# Fitting an antibody to an acidic helix and a neighboring strand

How does an antibody grip a surface where carboxylates lie among aromatic rings and exposed backbone? Acids resist leaving water, rings offer greasy faces, and backbone hydrogen bonds demand precise geometry. That is the problem posed by this site on an AsnC family transcriptional regulator from Haematobacter.

The target sequence: MRCIFVQLRCTPGKTYAVADAIYDREVVSELYSTSGEWDLLAKIYIPEEEDTGRWLADNLFDIADIQRSLTTMTFKAF

The starting antibody Fv: VH: EVKLVESGGGLVQPGGSRKLSCAASGFTLSSYDMAWVRQAPGKGPEWVAFIRGSSGKTYYADTVTGRFTISRENAKNTLYLEMSSLRSEDTAMYYCARRDRVPGFIIGYAYWGQGTSVTVSS VL: DVVMTQTPLSLPVSLGDQASISCRSSQSVDPENIFSSLHWYLQKPGQSPKLLIYKISNRASGVPDRFSGSGSGTDFTLKISRVEAEDLGVYFCSQSYYHLTTFGGGTKLEIK

Backbone model:
């Protein structure tokens, strides 16, 4: 499993509607509400053979009210 | 007033089948996550089946997978648990429960019925 | 594979005493993670469970302020500041993650 972090910017006032849509899919390991430029931080595990961009498009990015995203790939946890 | 009323329990032989019902009133069943939670005498509760309100997606505890089916009939505002291949270990009080959320977190099982008893015995 | 372990199994108290019930989870609970939570329930004799505390420390509607929850990581505590006769029953902790909910085995609060 490959671990990635995805930050989401949501339509103003829609952050928890996005969170509920993510809840329904059960594909995100951990989800946090954050302050600043981004509204949500998602921790996601993806199968090693899967293309990250395709996986995100299929499982996350079709949710309404996601305006922008930033994906952080990880290499090793310390 | 939110109310949940279970029915359909009773004595059943090992290997037998039973269908439990939960009549919901005071809320729209399909707007909430719903579960069946059972409790054997003298033990803690055990979650057995869950149906997500928005999607209707279903989930099962490993102890019942393949033997139990949770379903709902939205027109009747009624939740069901179909049980088959019953074992003595399935003997318990079966509760219908509504799991509440607010934006940002899970509140938990805020509403429970009175339960219906299922006894699996020869 | 979450296991919730409660101590003590039985807690005899006098009216007006403080009571403290412990719950240990095999898996850490992060209160900031939207998809996870820790709860406390009371089951009075002959009744179904009733939600007391959600998200570690928040009292459910109608729950008196003598009930308080605390803890972090894997260790959690329910306290009753002054036990009343109506507090009799079995207390359960539970942990939720998405659709999954695991309950503890219970702590029986008994009035001496």
């Amino acid at each position: 499993m490959r671990c990635i972090f995805v930050q989401l910017r949501c339509t103003p006032g829609k952050t928890y509607a996005v969170a509920d849509a993510i809840y329904d899919r059960e594909v995100v390991s951990e989800l946090y509400s954050t302050s600043g430029e981004w509204d949500l931080l998602a921790k996601i595990y993806i199968p090693e053979e899967e293309d990250t961009g395709r996986w995100l498009a299929d499982n996350l990015f079709d949710i309404a009210d996601i305006q922008r995203s930033l994906t952080t790939m990880t290499f090793k946890a310390f | 007033e939110v109310k949940l009323v279970e029915s359909g329990g009773g004595l059943v032989q090992p290997g037998g089948s039973r269908k439990l019902s939960c009549a919901a009133s005071g809320f729209t069943l399909s707007s909430y996550d719903m579960a069946w939670v059972r409790q054997a005498p003298g033990k803690g509760p055990e979650w057995v089946a869950f149906i997500r309100g928005s999607s209707g997606k279903t989930y099962y505890a490993d102890t019942v997978t393949g033997r139990f089916t949770i379903s709902r009939e939205n027109a009747k505002n009624t939740l069901y648990l179909e049980m088959s291949s019953l074992r003595s270990e399935d003997t318990a009080m079966y509760y219908c429960a509504r799991r509440d959320r607010v934006p940002g977190f899970i509140i938990g099982y805020a509403y429970w019925g009175q339960g219906t008893s299922v006894t699996v015995s020869s | 594979d979450v296991v919730m372990t409660q101590t003590p199994l039985s807690l005899p108290v006098s009216l007006g005493d403080q009571a403290s019930i412990s719950c240990r989870s095999s898996q850490s609970v992060d209160p900031e993670n939207i998809f996870s939570s820790l709860h406390w329930y009371l089951q009075k004799p002959g009744q179904s469970p009733k939600l007391l505390i959600y998200k570690i420390s928040n009292r459910a509607s109608g729950v008196p302020d003598r009930f308080s929850g605390s803890g972090s990581g894997t260790d959690f505590t329910l306290k009753i500041s002054r036990v009343e006769a109506e507090d009799l029953g079995v207390y359960f902790c539970s942990q939720s993650y998405y659709h999954l909910t695991t309950f503890g085995g219970g702590t029986k609060l008994e009035i001496k």

Every structure and binding change here is a computed prediction, not a measurement. Binder residues carry VH or VL, unprefixed residues belong to the target, and numbering is sequential along each chain. Each mutant is made from, and compared with, the working design, meaning the best so far.

## 1. VH Y59A + VH R101Y + VL F35Y

VH Y59 rests against E26, VH R101 pairs with D20 and touches Y23, and VL F35 covers I22, Y23, V28 and L31. What's the verdict on replacing them?

Unfavorable: predicted binding is far weaker. No reliable pose emerges, so contacts cannot single out a culprit.

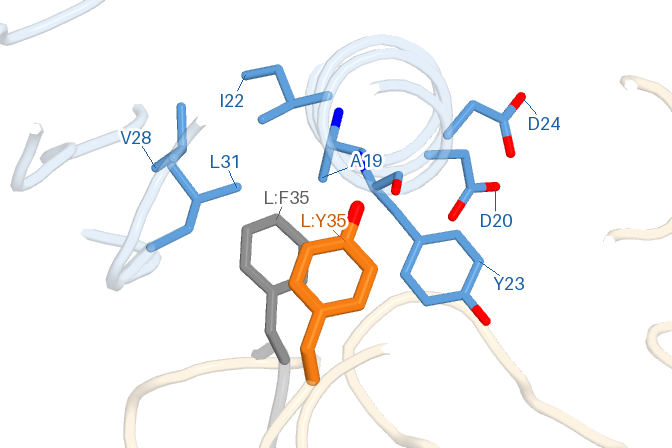
VL F35Y overlaid on the earlier pose near I22, Y23, V28 and L31, with the old side chain gray, the new orange and target residues blue. Only one of the repeated predictions is pictured each time, with dashes for its possible hydrogen bonds; some don't hold up in repeat predictions, and the text doesn't count them.

## 2. VH F50P + VL D30R + VL N33D

VH F50 grazes Y23, VL D30 hydrogen-bonds to Y32, and VL N33 touches E30 and Y32 while bonding to the L31 backbone. Is it true that these mutations weaken binding?

True, and greatly, in the prediction. The pose shifts: VL R30 meets Y45, VL D33 bonds to S29, and VH P50 makes no lasting contact. Two hydrogen bonds to Y23 disappear, which may explain part of the loss.

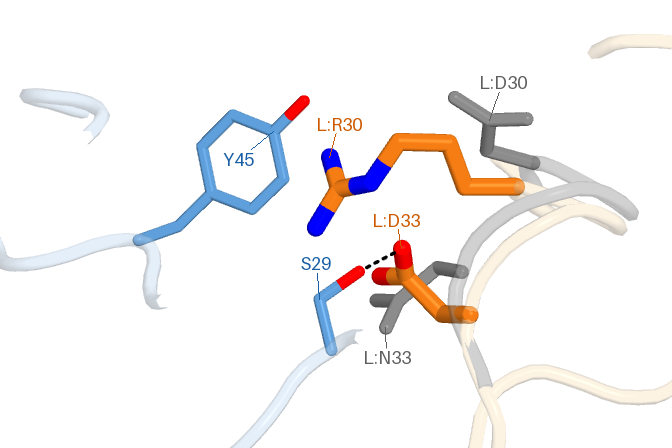
VL N33D + VL D30R near S29 and Y45, with the old binder overlaid on the new pose.

## 3. VL D30Q + VL E32S + VL F35Q

VL D30 and VL E32 both contact the target's Y32, while VL F35 covers the hydrophobic patch. Is binding gained or reduced?

Reduced, the model says. VL S32 still touches Y32, but VL Q30 hardly does. VL Q35 meets Y23 and E30 and gives up I22, V28 and L31, so lost nonpolar packing is a plausible cause.

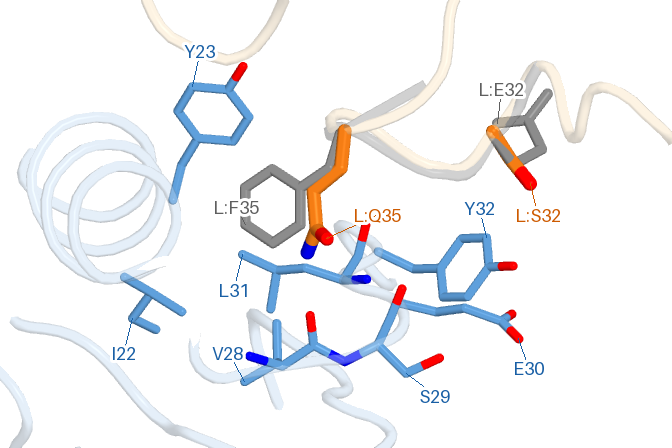
VL F35Q + VL E32S beside Y23, V28, L31 and Y32.

## 4. VH R52V + VH R101Y + VH G104F

VH R52 forms salt bridges with D24 and E26, VH R101 forms one with D20, and VH G104 brushes Y16. Would these mutations make the complex more or less stable?

Far less stable, by prediction, with no dependable pose. Removing two positive charges opposite three acids is the likely cost.

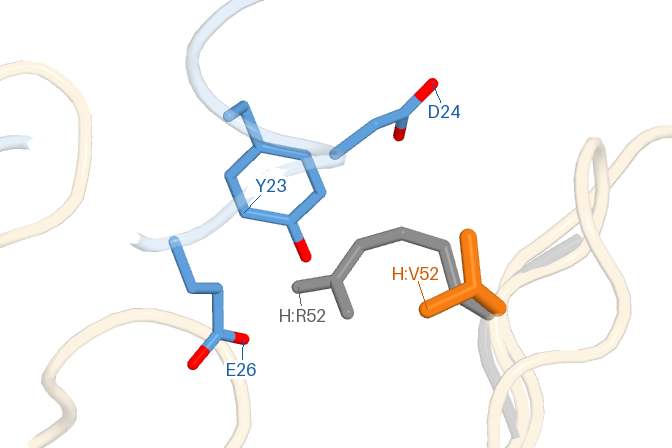
VH R52V overlaid on the earlier pose near Y23, D24 and E26.

## 5. VH R99L + VH R101V + VL Y98H

Both arginines contact Y23, and VL Y98 lies against Y23, E26 and V28. Does this mutant retain less affinity than the working design?

Yes, far less is predicted, and the binder cannot be placed with confidence. Losing two arginines, including the partner of D20, may again be responsible.

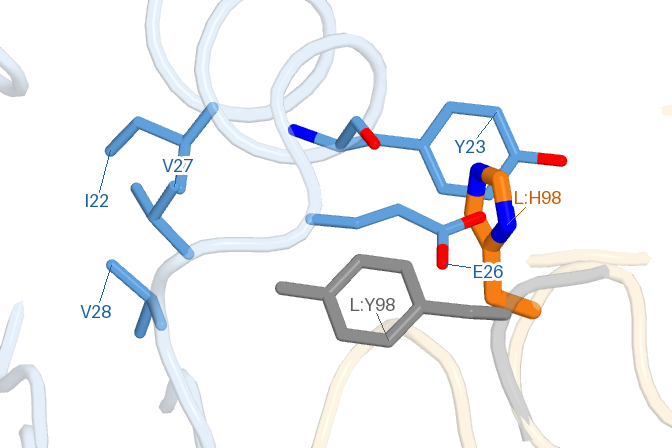
VL Y98H overlaid on the earlier pose near Y23, E26 and V28.

## 6. VH Y59F + VL D30E + VL Y97G

Consider VH Y59 against E26, VL D30 bonded to Y32, and VL Y97 bonded to the S29 backbone. Do these mutations raise, lower or preserve binding?

They lower computed binding sharply. VH F59 still meets E26, but VL E30 disengages, VL G97 merely skims Y23, and VL H99 loses part of its hold on E26. Glycine may loosen that CDR-L3 loop.

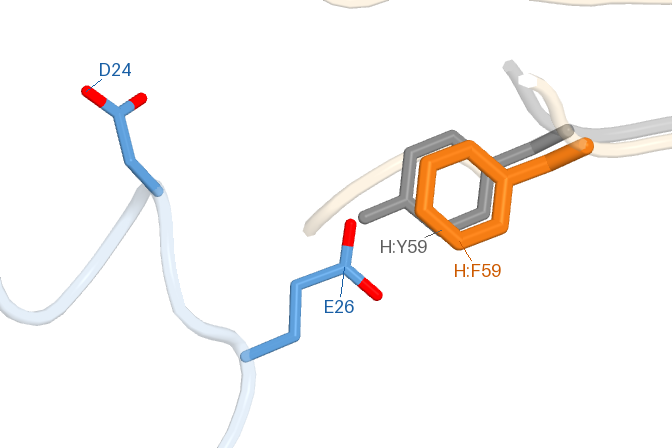
VH Y59F beside D24 and E26.

## 7. VH P103V + VL Y98K + VL H99K

VH P103 touches Y16, VL Y98 bonds to the V28 backbone, and VL H99 holds E26 through backbone and side chain. What's the verdict here?

Unfavorable: much weaker modelled binding, without a trustworthy pose. Adding positive charge near an acidic site apparently does not suffice.

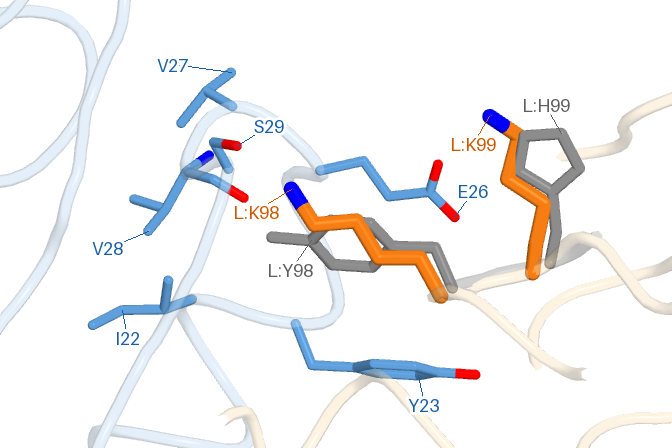
VL Y98K + VL H99K overlaid on the earlier pose near Y23, E26 and V28.

## 8. VH R52K

VH R52 hydrogen-bonds to Y23 and bridges both D24 and E26. True or false: lysine makes a weaker binder?

False: predicted binding strengthens, and this becomes the working design. VH K52 keeps only the E26 salt bridge and bonds to the Y23 backbone, while VH D33 gains packing against Y23. The smaller charged tip may let that ring settle better.

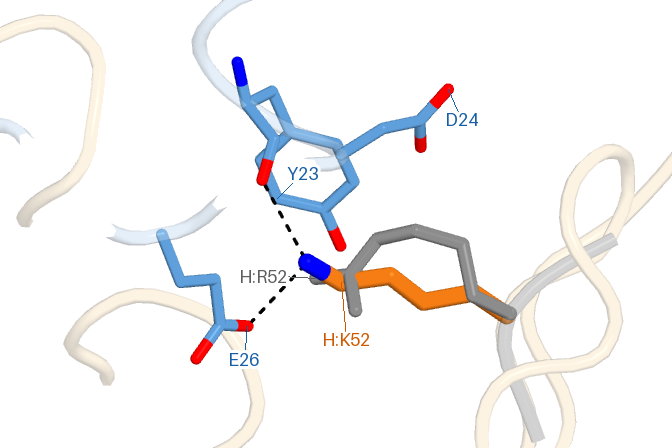
VH R52K beside Y23, D24 and E26.

## 9. VL H99R

VL H99 lies against E26 and hydrogen-bonds to it. Is binding gained or reduced with arginine?

Reduced, and heavily, in the model. VL R99 makes a salt bridge with E26 in place of the histidine's contacts, and VH K52 loses its packing and backbone bond with Y23. The longer side chain seems to disturb the neighboring fit.

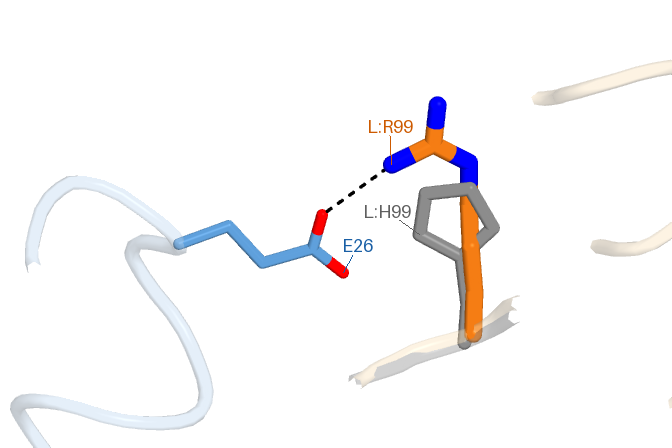
VL H99R beside E26.

## 10. VL N33F

VL N33 touches E30 and Y32 and bonds to the L31 backbone. With phenylalanine there, would the complex be more or less stable?

Much less stable, as computed. VL F33 lies against S29, and the backbone-to-backbone bond between VL I34 and L31 breaks. The ring probably pushes the loop out of alignment with the strand.

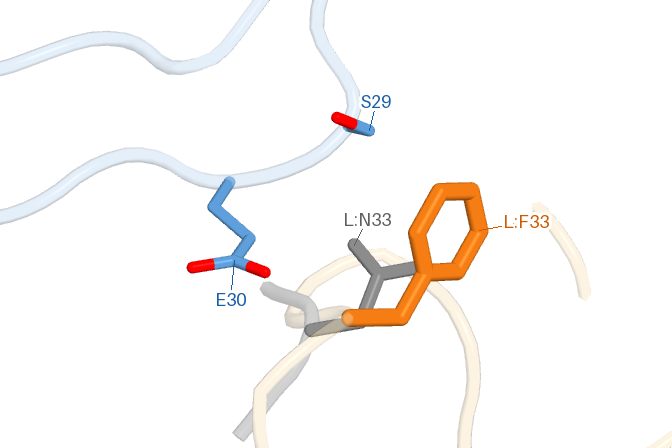
VL N33F near S29 and E30, with the old binder overlaid on the new pose.

## 11. VH S54K + VH G104A + VL Y98L

VH S54 bonds to D24, VH G104 scarcely reaches Y16, and VL Y98 contacts Y23, E26 and V28. Does this mutant retain less affinity?

No, it is predicted to hold more, and all three mutations carry forward. VH A104 meets A19, VH K54 only grazes D24, and VL L98 keeps just E26. New hydrogen bonds join VH S55 to D24 and VH K57 to the R25 backbone. CDR-H2 may seat better, though no single mutation can claim the credit.

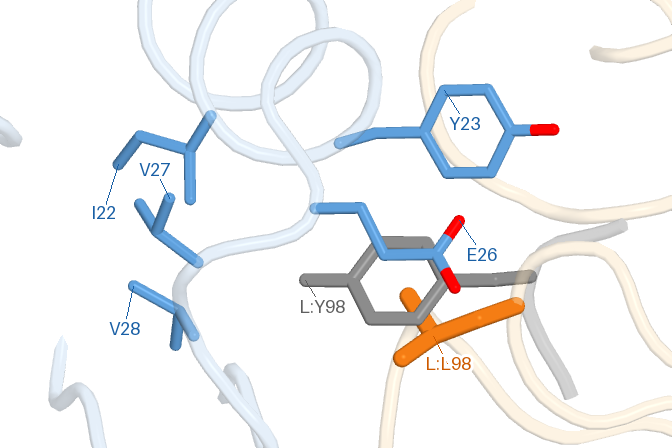
VL Y98L beside Y23, E26 and V28.

## 12. VH P103G + VL E32F + VL Y97L

Consider VH P103 on Y16, VL E32 on Y32, and VL Y97 on S29. Does replacing them raise, lower or preserve binding?

Predicted binding is roughly preserved, so the working design stays. VL F32 maintains contact with Y32, VH G103 skims Y16 and D20, and VL L97 lets go. Either the lost contacts matter little or the new ring offsets them.

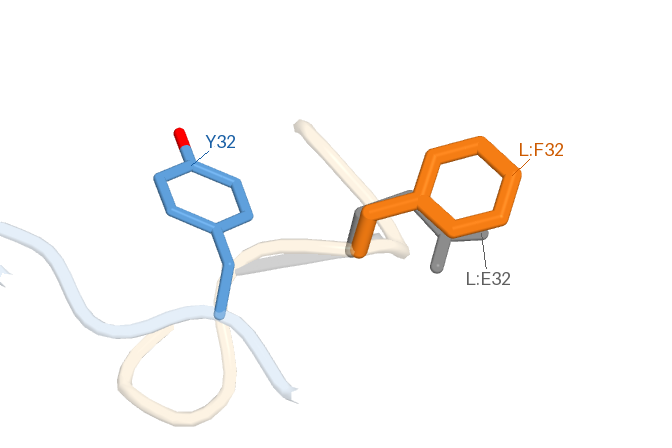
VL E32F beside the target's Y32.

## 13. VH K52R + VL Y97F + VL L98Y

VH K52 and VL L98 both meet E26, and VL Y97 bonds to the S29 backbone. What's the verdict on restoring two starting residues and removing a hydroxyl?

Unfavorable: expected binding is far weaker. VH R52 and VL Y98 recover their old contacts and VL F97 still touches S29, but the bonds from VH S55 and VH K57 vanish. The bulkier residues may undo the seating of CDR-H2.

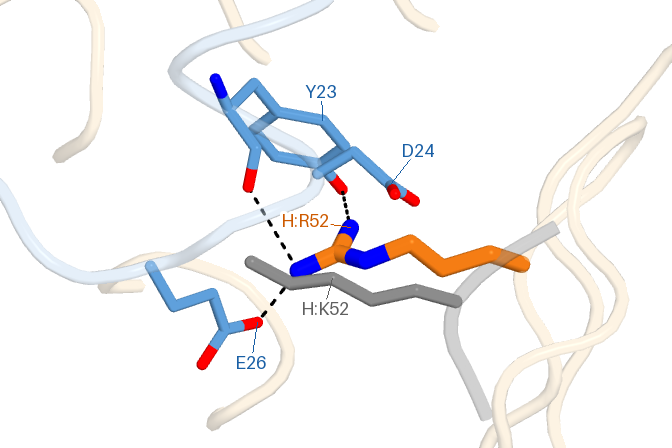
VH K52R beside Y23, D24 and E26.

## 14. VH D33N + VH R101P + VL L98V

VH D33 bonds to Y23 but sits near the like-charged D24. VH R101 pairs with D20, and VL L98 touches E26. Is it true that this mutant binds more weakly?

True, far more weakly by prediction, and no credible pose remains. Proline removes the charge facing D20 and may distort CDR-H3, although its effect is not isolated.

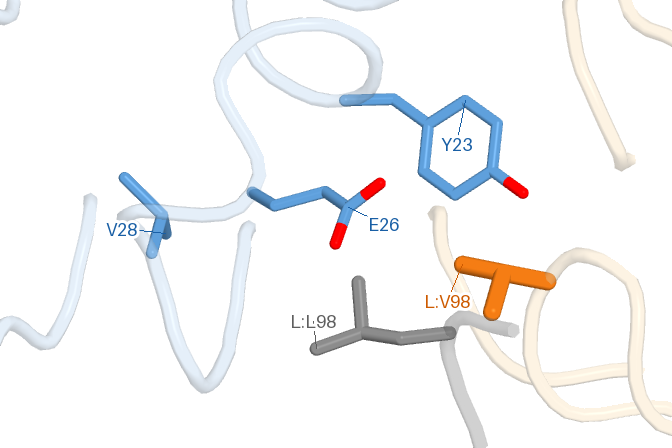
VL L98V near Y23, E26 and V28.

## 15. VH P103Y + VH I106V + VL E32Y

VH P103 touches Y16, VH I106 has no consistent contact, and VL E32 leans on Y32. Is binding gained or reduced?

Gained, the model predicts, and this becomes the working design. VH Y103 spans Y16, A17 and D20, while VH A104 gains Y23 and VH F105 gains Y16. VL Y32 rests on the target's Y32, and VH V106 stays clear. Broader helix coverage plausibly outweighs losses such as the bond from VL N33 to L31.

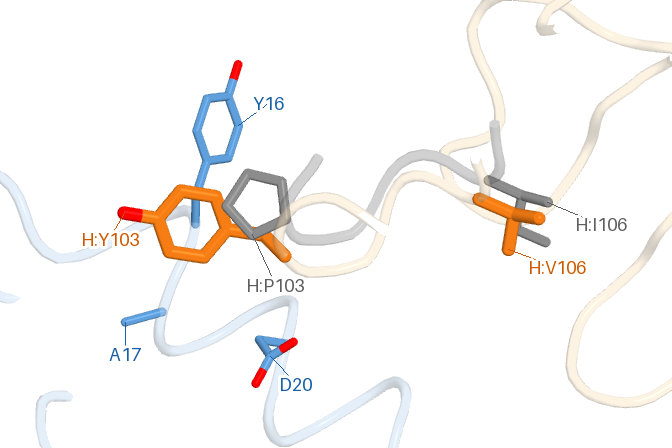
VH P103Y + VH I106V, shown with Y16, A17 and D20.

## 16. VL F35V

VL F35 now covers Y23 and the stretch from V28 to L31. Would valine make the complex more or less stable?

Less stable, in the prediction. VL V35 hardly reaches those residues, and VH D33 loses Y23. Valine is hydrophobic but seems too short to fill the space.

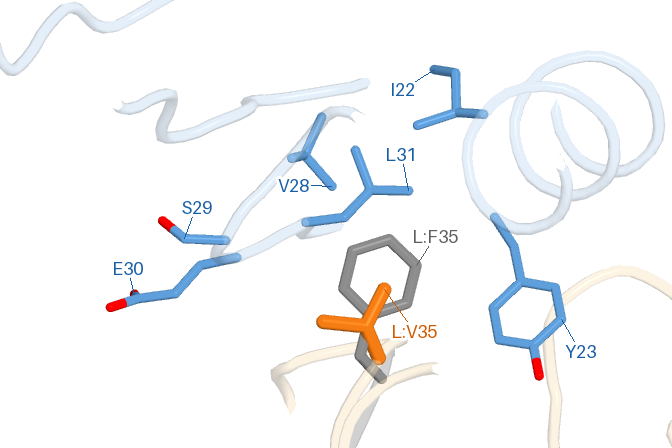
VL F35V beside Y23, V28, S29, E30 and L31.

## What does this target want?

The best design is mutant 15, predicted to bind far better than the start, with a confidently modelled interface. It carries VH R52K + VH S54K + VH P103Y + VH G104A + VH I106V + VL E32Y + VL Y98L.

Its sequence: VH: EVKLVESGGGLVQPGGSRKLSCAASGFTLSSYDMAWVRQAPGKGPEWVAFIKGKSGKTYYADTVTGRFTISRENAKNTLYLEMSSLRSEDTAMYYCARRDRVYAFVIGYAYWGQGTSVTVSS VL: DVVMTQTPLSLPVSLGDQASISCRSSQSVDPYNIFSSLHWYLQKPGQSPKLLIYKISNRASGVPDRFSGSGSGTDFTLKISRVEAEDLGVYFCSQSYLHLTTFGGGTKLEIK

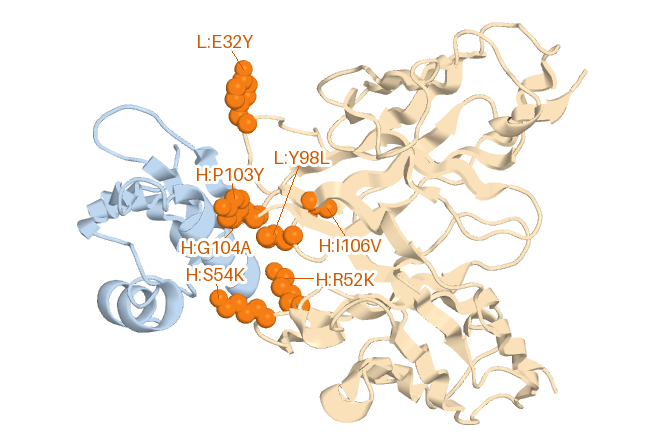
The whole final complex, target pale blue and binder pale orange, with side chains that differ from the start as orange spheres.

The predictions favor surrounding Y23, with hydrogen bonds from VH D33 and VH R99 and a large nonpolar ring at VL 35. At E26 they favor particular partners: lysine over arginine at VH 52, and histidine over arginine at VL 99. Along the strand, they favor a compact asparagine at VL 33, beside the backbone bond from VL I34 to L31.

Tyrosines at VH 103 and VL 32, alanine at VH 104 and leucine at VL 98 are favored as members of combinations. VH R101 looks worth keeping opposite D20, since every mutant lacking it loses a reliable pose, though none changes it alone.

The predictions argue against stripping away positive charges that face the acids, crowding VL 33, shrinking VL 35, or trading a snug hydrogen-bonded fit for a salt bridge.